The target was a gamma-glutamylcyclotransferase family protein from Photobacterium. Its site consisted mostly of loops, bordered by helical residues, and mixed hydrophobic side chains with charged ones.

Target sequence: MSCNVLVYGTLRAGQSNHHWLKKAGFLGACKLDNGYALYDLGLYPALIKNHDSTLPLYGEVYKVDGLTLQALDRLEEYPTLYDRHLVSTVWGKAWVYVYQLSIQGCPQIMTGDWNVYVKHRQ

Starting nanobody (VHH): EVQLVESGGGLVQPGGSLTLSCAASGSTSTPHRMAWYRQAPGKKRELVAGIERGGRTGYMDSVKGRFTISRDNAKNSVYLQMNSLRAEDTAVYYCAAKYIEGPGVYFYWGQGTLVTVSS

Folding the sequences together gives this model.
């Protein structure tokens, strides 16, 4: 039993939680063109479903087994802290984690790219 | 074994205040995150507020501005200050703690404390 997961934050290559994907198969880079907005929570980002957003989201798609998905669900406190949405990507359908608490007062990441954003955040 | 003990629930009138407390025992490590959940009769359990080890907080929209979560890492304790209480805040409130140890993520739950907001 396997599925695809689109990761956009601390699970991306080079980021602090990437080791949770050590057994996963990297499919490739991914960009969602609209429908989501990315926010800075400090130590990690929040992705919000926003029907009106035309900003990009940059991420990476991995093929994961059931055990890896369960570990990610526990890490993300699914479904209460983050829920999962199924989205279409060039690599097929993939789960993406979507933040469920308030983002009021949090900076929006206008580029949609957590890796670029954290590199330049001062 | 980690144990969580909630206290501070009770009966309060609309517009009133309560402070919930929860203490975690049975582990030498500090929880990576602590949170308050609630469950009203006939409804799904919902996440009310959470606080990271480093102090960062998050709130559900309906309580933001009214509720404040805080933690004392030395005591492995979390608090929920609830102000401007409404009838819809009536629920059993549960404390939760998340630990990340090696390859595992572990959650622990308290037994719950009842909050009733009624005239």
């Amino acid at each position: 039993m396997s599925c695809n997961v689109l990761v956009y934050g601390t699970l991306r290559a080079g980021q602090s939680n990437h080791h949770w994907l050590k057994k996963a198969g990297f499919l490739g880079a991914c960009k969602l063109d609209n429908g989501y907005a990315l926010y800075d929570l400090g130590l990690y980002p929040a992705l919000i479903k926003n029907h009106d957003s035309t900003l990009p989201l940059y991420g990476e798609v991995y093929k994961v087994d059931g055990l890896t998905l369960q570990a990610l669900d526990r890490l993300e406190e699914y479904p209460t802290l983050y829920d999962r949405h199924l989205v279409s990507t060039v690599w097929g359908k993939a789960w993406v984690y979507v933040y469920q608490l308030s983002i009021q007062g949090c900076p929006q990441i206008m580029t949609g790219d957590w890796n670029v954003y954290v590199k330049h955040r001062q | 074994e980690v144990q969580l003990v909630e206290s501070g629930g009770g009966l309060v009138q609309p517009g009133g205040s309560l402070t919930l407390s929860c203490a975690a025992s049975g582990s030498t490590s500090t929880p990576h995150r602590m949170a308050w959940y609630r469950q009203a009769p006939g409804k799904k359990r919902e996440l009310v507020a959470g606080i990271e080890r480093g102090g960062r907080t998050g709130y559900m929209d309906s309580v933001k501005g009214r509720f404040t979560i805080s933690r004392d890492n030395a005591k492995n304790s979390v608090y929920l200050q609830m102000n401007s209480l409404r009838a819809e805040d009536t629920a059993v409130y549960y404390c939760a703690a998340k630990y990340i140890e090696g390859p595992g993520v572990y959650f622990y739950w308290g037994q719950g404390t009842l909050v009733t907001v009624s005239s």

Every structure and every verdict on binding here came from computation, not measurement. Numbering is sequential along each chain, without an antibody scheme.

Initially, the binder's CDR1 and CDR3 loops converged on target E77, CDR2 met target L41, Y44 and S102, and the framework covered target T80, L81 and L101. Each design was built on and compared with the baseline, the best design so far.

## Design 1: R56E

Binder R56, in CDR2, lay against target L41 and hydrogen-bonded to its backbone. Reversing the charge with R56E was predicted to diminish binding sharply. No reliable pose emerged, perhaps because glutamate could not replace arginine as a hydrogen-bond donor.

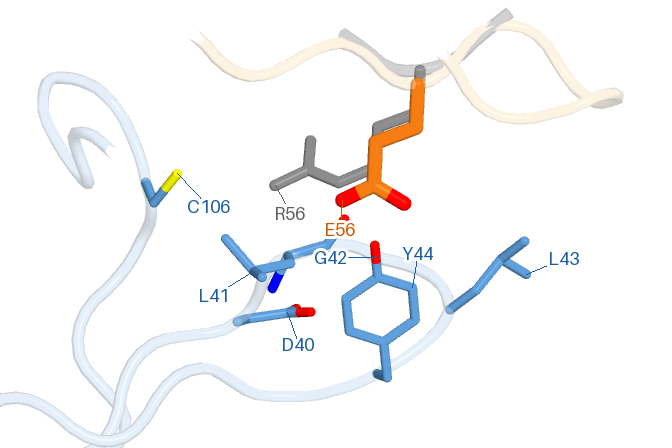
R56E overlaid on the earlier pose near target L41 and L43, with the old side chain gray, the new one orange and target residues blue. Only one of the repeated predictions is pictured each time, with dashes for its possible hydrogen bonds; the text follows the consensus of the predictions, so the two can differ.

## Design 2: G58A+K98S+V105L

Binder G58 grazed target Y99 and L101. In CDR3, K98 formed a salt bridge with target E77 and a hydrogen bond to the backbone of target L75, while V105 rested on target W20 and R74. G58A+K98S+V105L came out far behind in the prediction, without a dependable pose. Losing the salt bridge was one plausible cause among several.

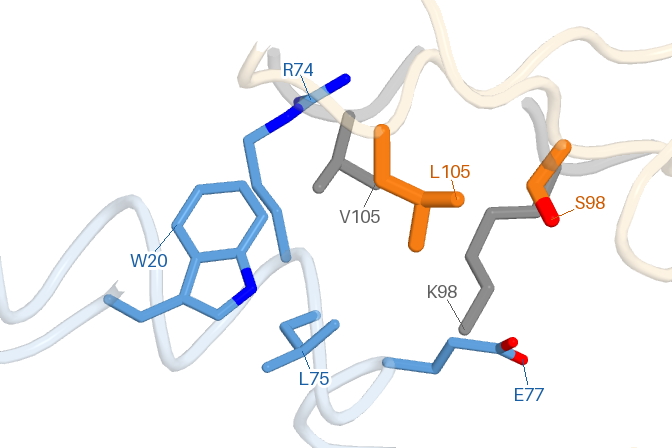
V105L and K98S overlaid on the earlier pose, with target W20, R74, L75 and E77.

## Design 3: V105W

V105W enlarged the binder valine that touched target W20 and R74. The substitution was expected to hurt badly. The complex could not be placed confidently, suggesting too little room for an indole ring.

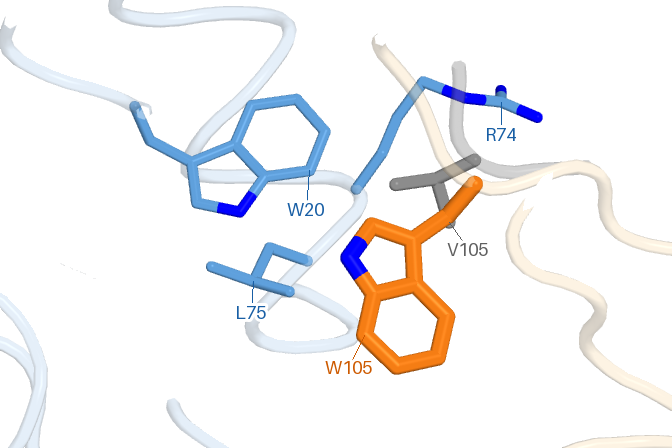
V105W overlaid on the earlier pose beside target W20, R74 and L75.

## Design 4: V105P

The same valine also hydrogen-bonded through its backbone to target R74. V105P was predicted to be strongly deleterious, and the pose was uncertain. Proline is similar in size, so its constrained backbone and missing amide hydrogen were likelier problems than bulk.

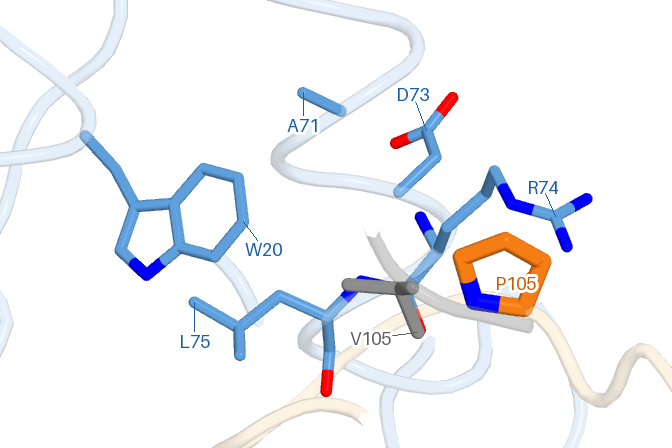
V105P overlaid on the earlier pose near target W20, R74 and L75.

## Design 5: E52W+Y59I+P103E

Binder E52 hydrogen-bonded to target Y44, binder Y59 paired backbones with target S102, and binder P103 brushed target W20. E52W+Y59I+P103E came out far ahead in the prediction and became the baseline.

W52 packed against target Y44 and L81, I59 kept the backbone bond, and E103 formed a salt bridge with target K22. Binder H32 gained a hydrogen bond to target Y44; at target S102, binder D61 made contact and binder K64 lost its hydrogen bond. Hydrophobic burial and the new charge pair may both have contributed, but no substitution was tested alone.

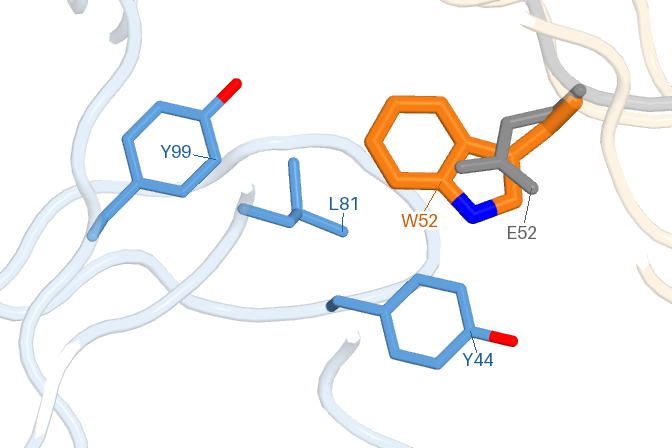
E52W with target Y44, L81 and Y99.

## Design 6: F107Y

F107Y added a hydroxyl to a CDR3 ring that lay against target R74 and E77. It was predicted to diminish binding greatly. No trustworthy pose remained; possibly the hydroxyl lacked space or a hydrogen-bond partner.

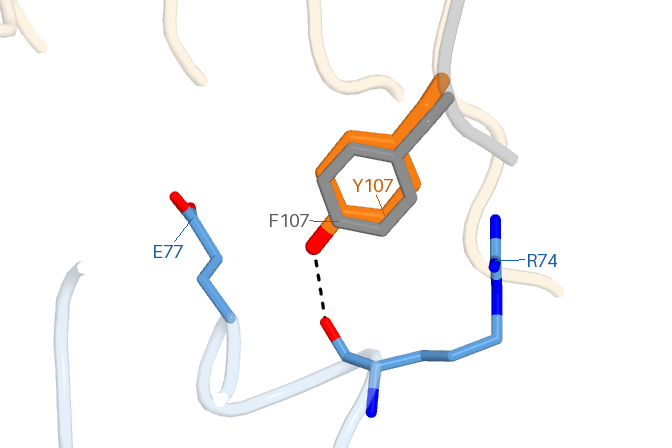
F107Y beside target R74 and E77.

## Design 7: R56E

R56E returned on the current baseline, where binder R56 still touched target L41 and bonded to its backbone. The substitution was predicted to be beneficial and was carried forward. E56 packed against target L43 and hydrogen-bonded to its backbone, presumably accepting from the amide. The contrast with design 1 suggested that this exchange of partners needed support from the substitutions of design 5.

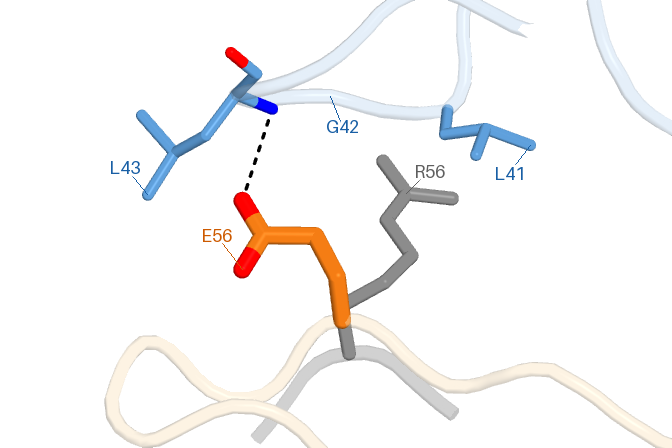
R56E with target L41, G42 and L43.

## Design 8: I59Y+K98S+F107G

Binder I59 paired with the backbone of target S102, binder K98 held target L75 and E77, and binder F107 covered target R74 and E77. The prediction put I59Y+K98S+F107G far behind, with no settled pose. Removing two partners of target E77 probably contributed, although their effects could not be separated.

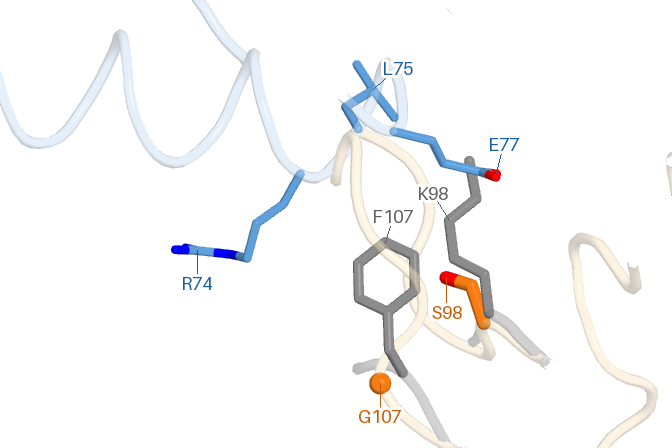
K98S and F107G overlaid on the earlier pose, with target R74, L75 and E77.

## Design 9: V105W

Binder V105 still rested on target W20 and R74, now without its backbone bond. Repeated on this baseline, V105W was expected to hurt severely. Again the pose was unreliable, implying that gains elsewhere had not made room for tryptophan.

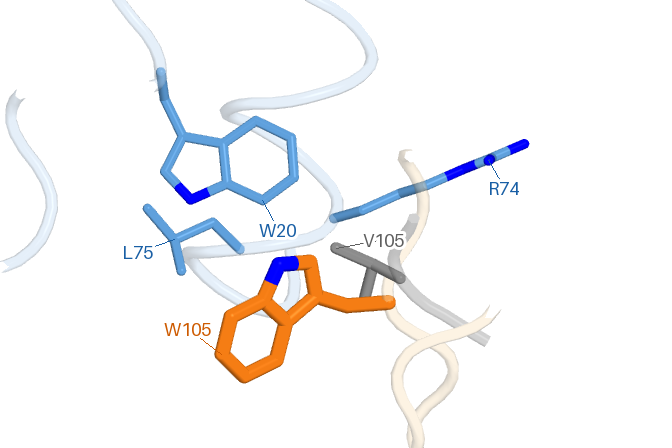
V105W near target W20, R74 and L75.

## Design 10: H32G+E103F+V105Q

These substitutions replaced, respectively, the binder's hydrogen-bond partner for target Y44, its countercharge for target K22 and its valine against target W20 and R74. Together they were predicted to be highly deleterious. No convincing pose formed. Each discarded chemistry suited to its partner, so any could have been responsible.

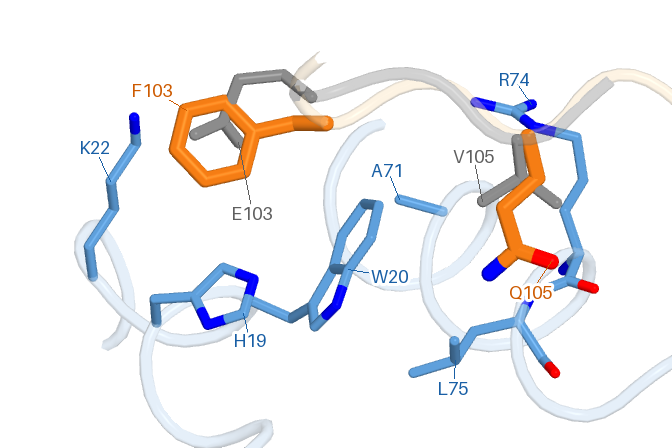
V105Q and E103F overlaid on the earlier pose near target W20, K22 and R74.

## Design 11: G58K

G58K put a long, charged side chain where the binder's glycine only skimmed target Y99 and L101. The design came out far behind in the prediction and lacked a reliable pose. Glycine may have mattered by leaving space beside these largely nonpolar residues.

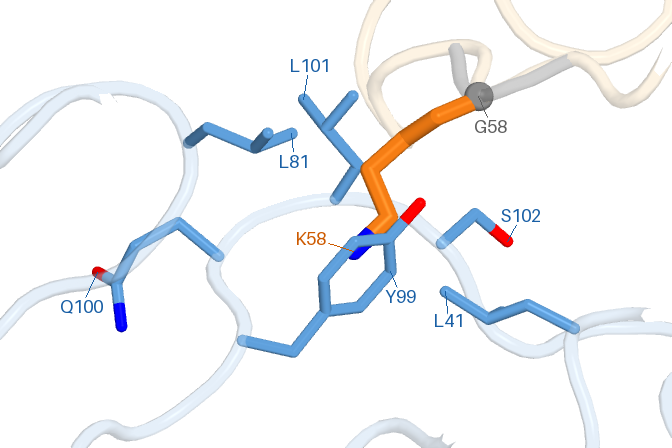
G58K overlaid on the earlier pose near target L81, Y99 and L101.

## Design 12: W52F+K98S+V105L

Binder W52 covered target Y44 and L81, binder K98 engaged target L75 and E77, and binder V105 met target W20 and R74. W52F+K98S+V105L was predicted to diminish binding steeply, leaving the pose unresolved. The pair shared with design 2, K98S+V105L, was suspect, though the smaller ring might also have cost packing.

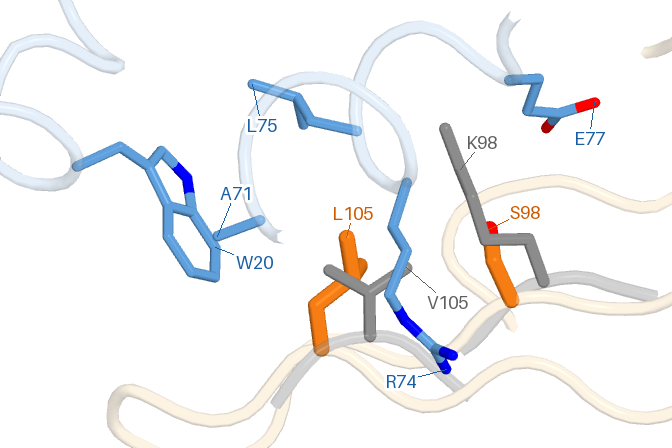
V105L and K98S with target W20, R74, L75 and E77.

## Design 13: H32Y+I59Y+G104Q

Binder H32 and I59 hydrogen-bonded to target Y44 and S102, respectively, while binder G104 grazed target W20. H32Y+I59Y+G104Q was expected to hurt greatly.

Y32 scarcely reached target Y44, whereas Y59 and Q104 preserved their predecessors' contacts. Binder R33 lost packing against target E77 and L81, binder Y37 switched its hydrogen bond from target T80 to E77, and binder W52 gained one to target Y44. Disturbance of CDR1 plausibly outweighed that gain.

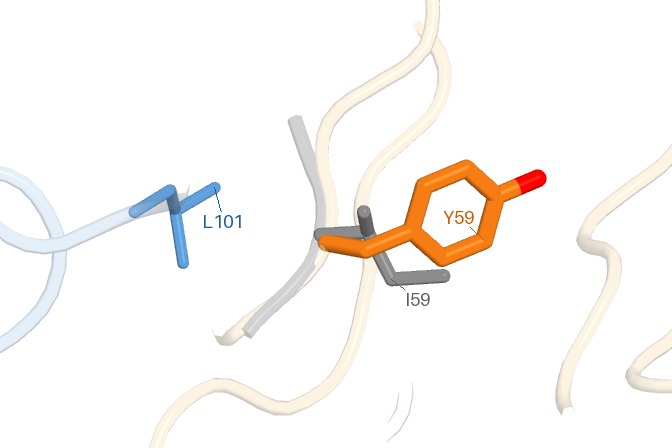
I59Y beside target L101.

## Design 14: R33V+G102R+E103I

Binder R33 formed a salt bridge with target E77 and leaned on target L81. Binder G102 brushed target W20, and binder E103 paired with target K22. R33V+G102R+E103I was predicted to be severely deleterious. No firm pose emerged, perhaps because both charge pairs were removed together.

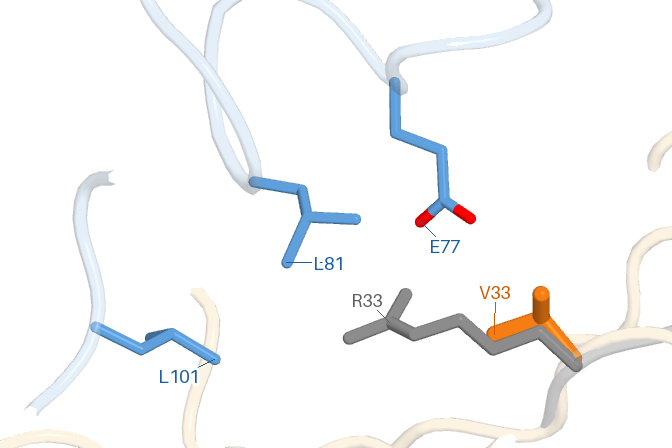
R33V overlaid on the earlier pose, with target E77, L81 and L101.

## Design 15: I59Y+G104Y+V105L

Binder I59 bonded to target S102, binder G104 lightly touched target W20, and binder V105 sat against target W20 and R74. I59Y+G104Y+V105L came out far behind in the prediction.

Y59 kept the backbone bond, Y104 found no lasting partner, and L105 retained valine's packing while adding target L75 and a backbone bond to target R74. Binder W52 replaced H32 in hydrogen-bonding to target Y44, and binder R33 left target L81. Local contacts did not explain the result; the CDR1 losses might have mattered more.

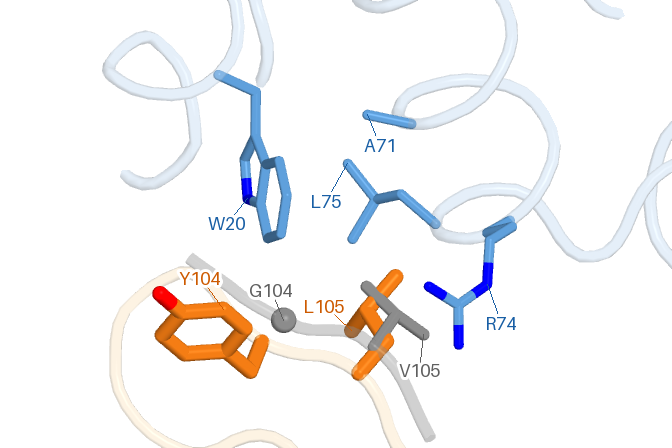
V105L and G104Y near target W20, R74 and L75.

## Design 16: H32L

H32L exchanged the binder histidine that hydrogen-bonded to target Y44 for a nonpolar residue. It was predicted to diminish binding substantially. L32 hardly contacted that tyrosine and the pose shifted, suggesting that histidine's polar ring had helped orient the binder.

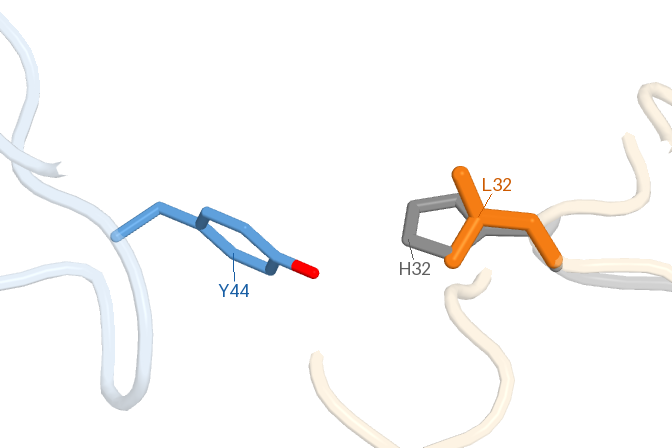
H32L beside target Y44.

## What the predictions favored

The best overall was design 7, carrying E52W+R56E+Y59I+P103E. It came out far ahead of the start in the prediction, with a confidently modelled interface.

Final sequence: EVQLVESGGGLVQPGGSLTLSCAASGSTSTPHRMAWYRQAPGKKRELVAGIWRGGETGIMDSVKGRFTISRDNAKNSVYLQMNSLRAEDTAVYYCAAKYIEGEGVYFYWGQGTLVTVSS

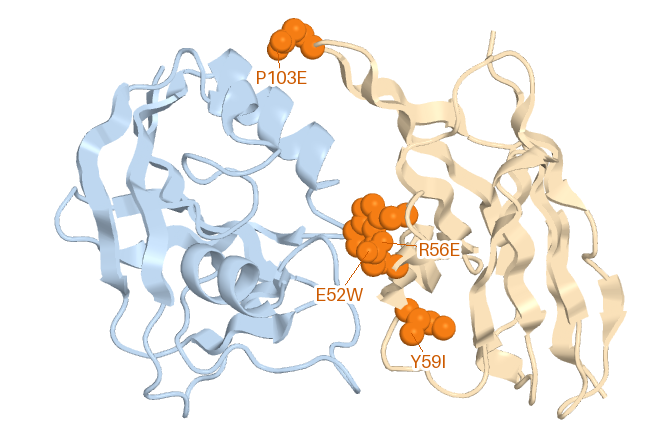
The final complex, with the target pale blue, the binder pale orange and side chains differing from the start as orange spheres.

The predictions favored complementary charges: binder R33 and K98 around target E77, and binder E103 opposite target K22, although these positions were changed only in combinations. Target Y44 was best served by a hydrogen-bonding histidine at binder position 32 and a broad aromatic ring at 52. Binder E56 and I59 engaged the target's backbone, with glutamate favored only after other changes. The binder's framework residues Y37, L47, D61 and K64 completed the interface but were never varied.

Along target W20, R74 and E77, the preferred binder residues were a compact valine at 105 and an unmodified phenyl ring at 107. The predictions argued against tryptophan or proline at 105, tyrosine at 107, lysine in place of G58, leucine at 32, and combinations that stripped away the salt bridges.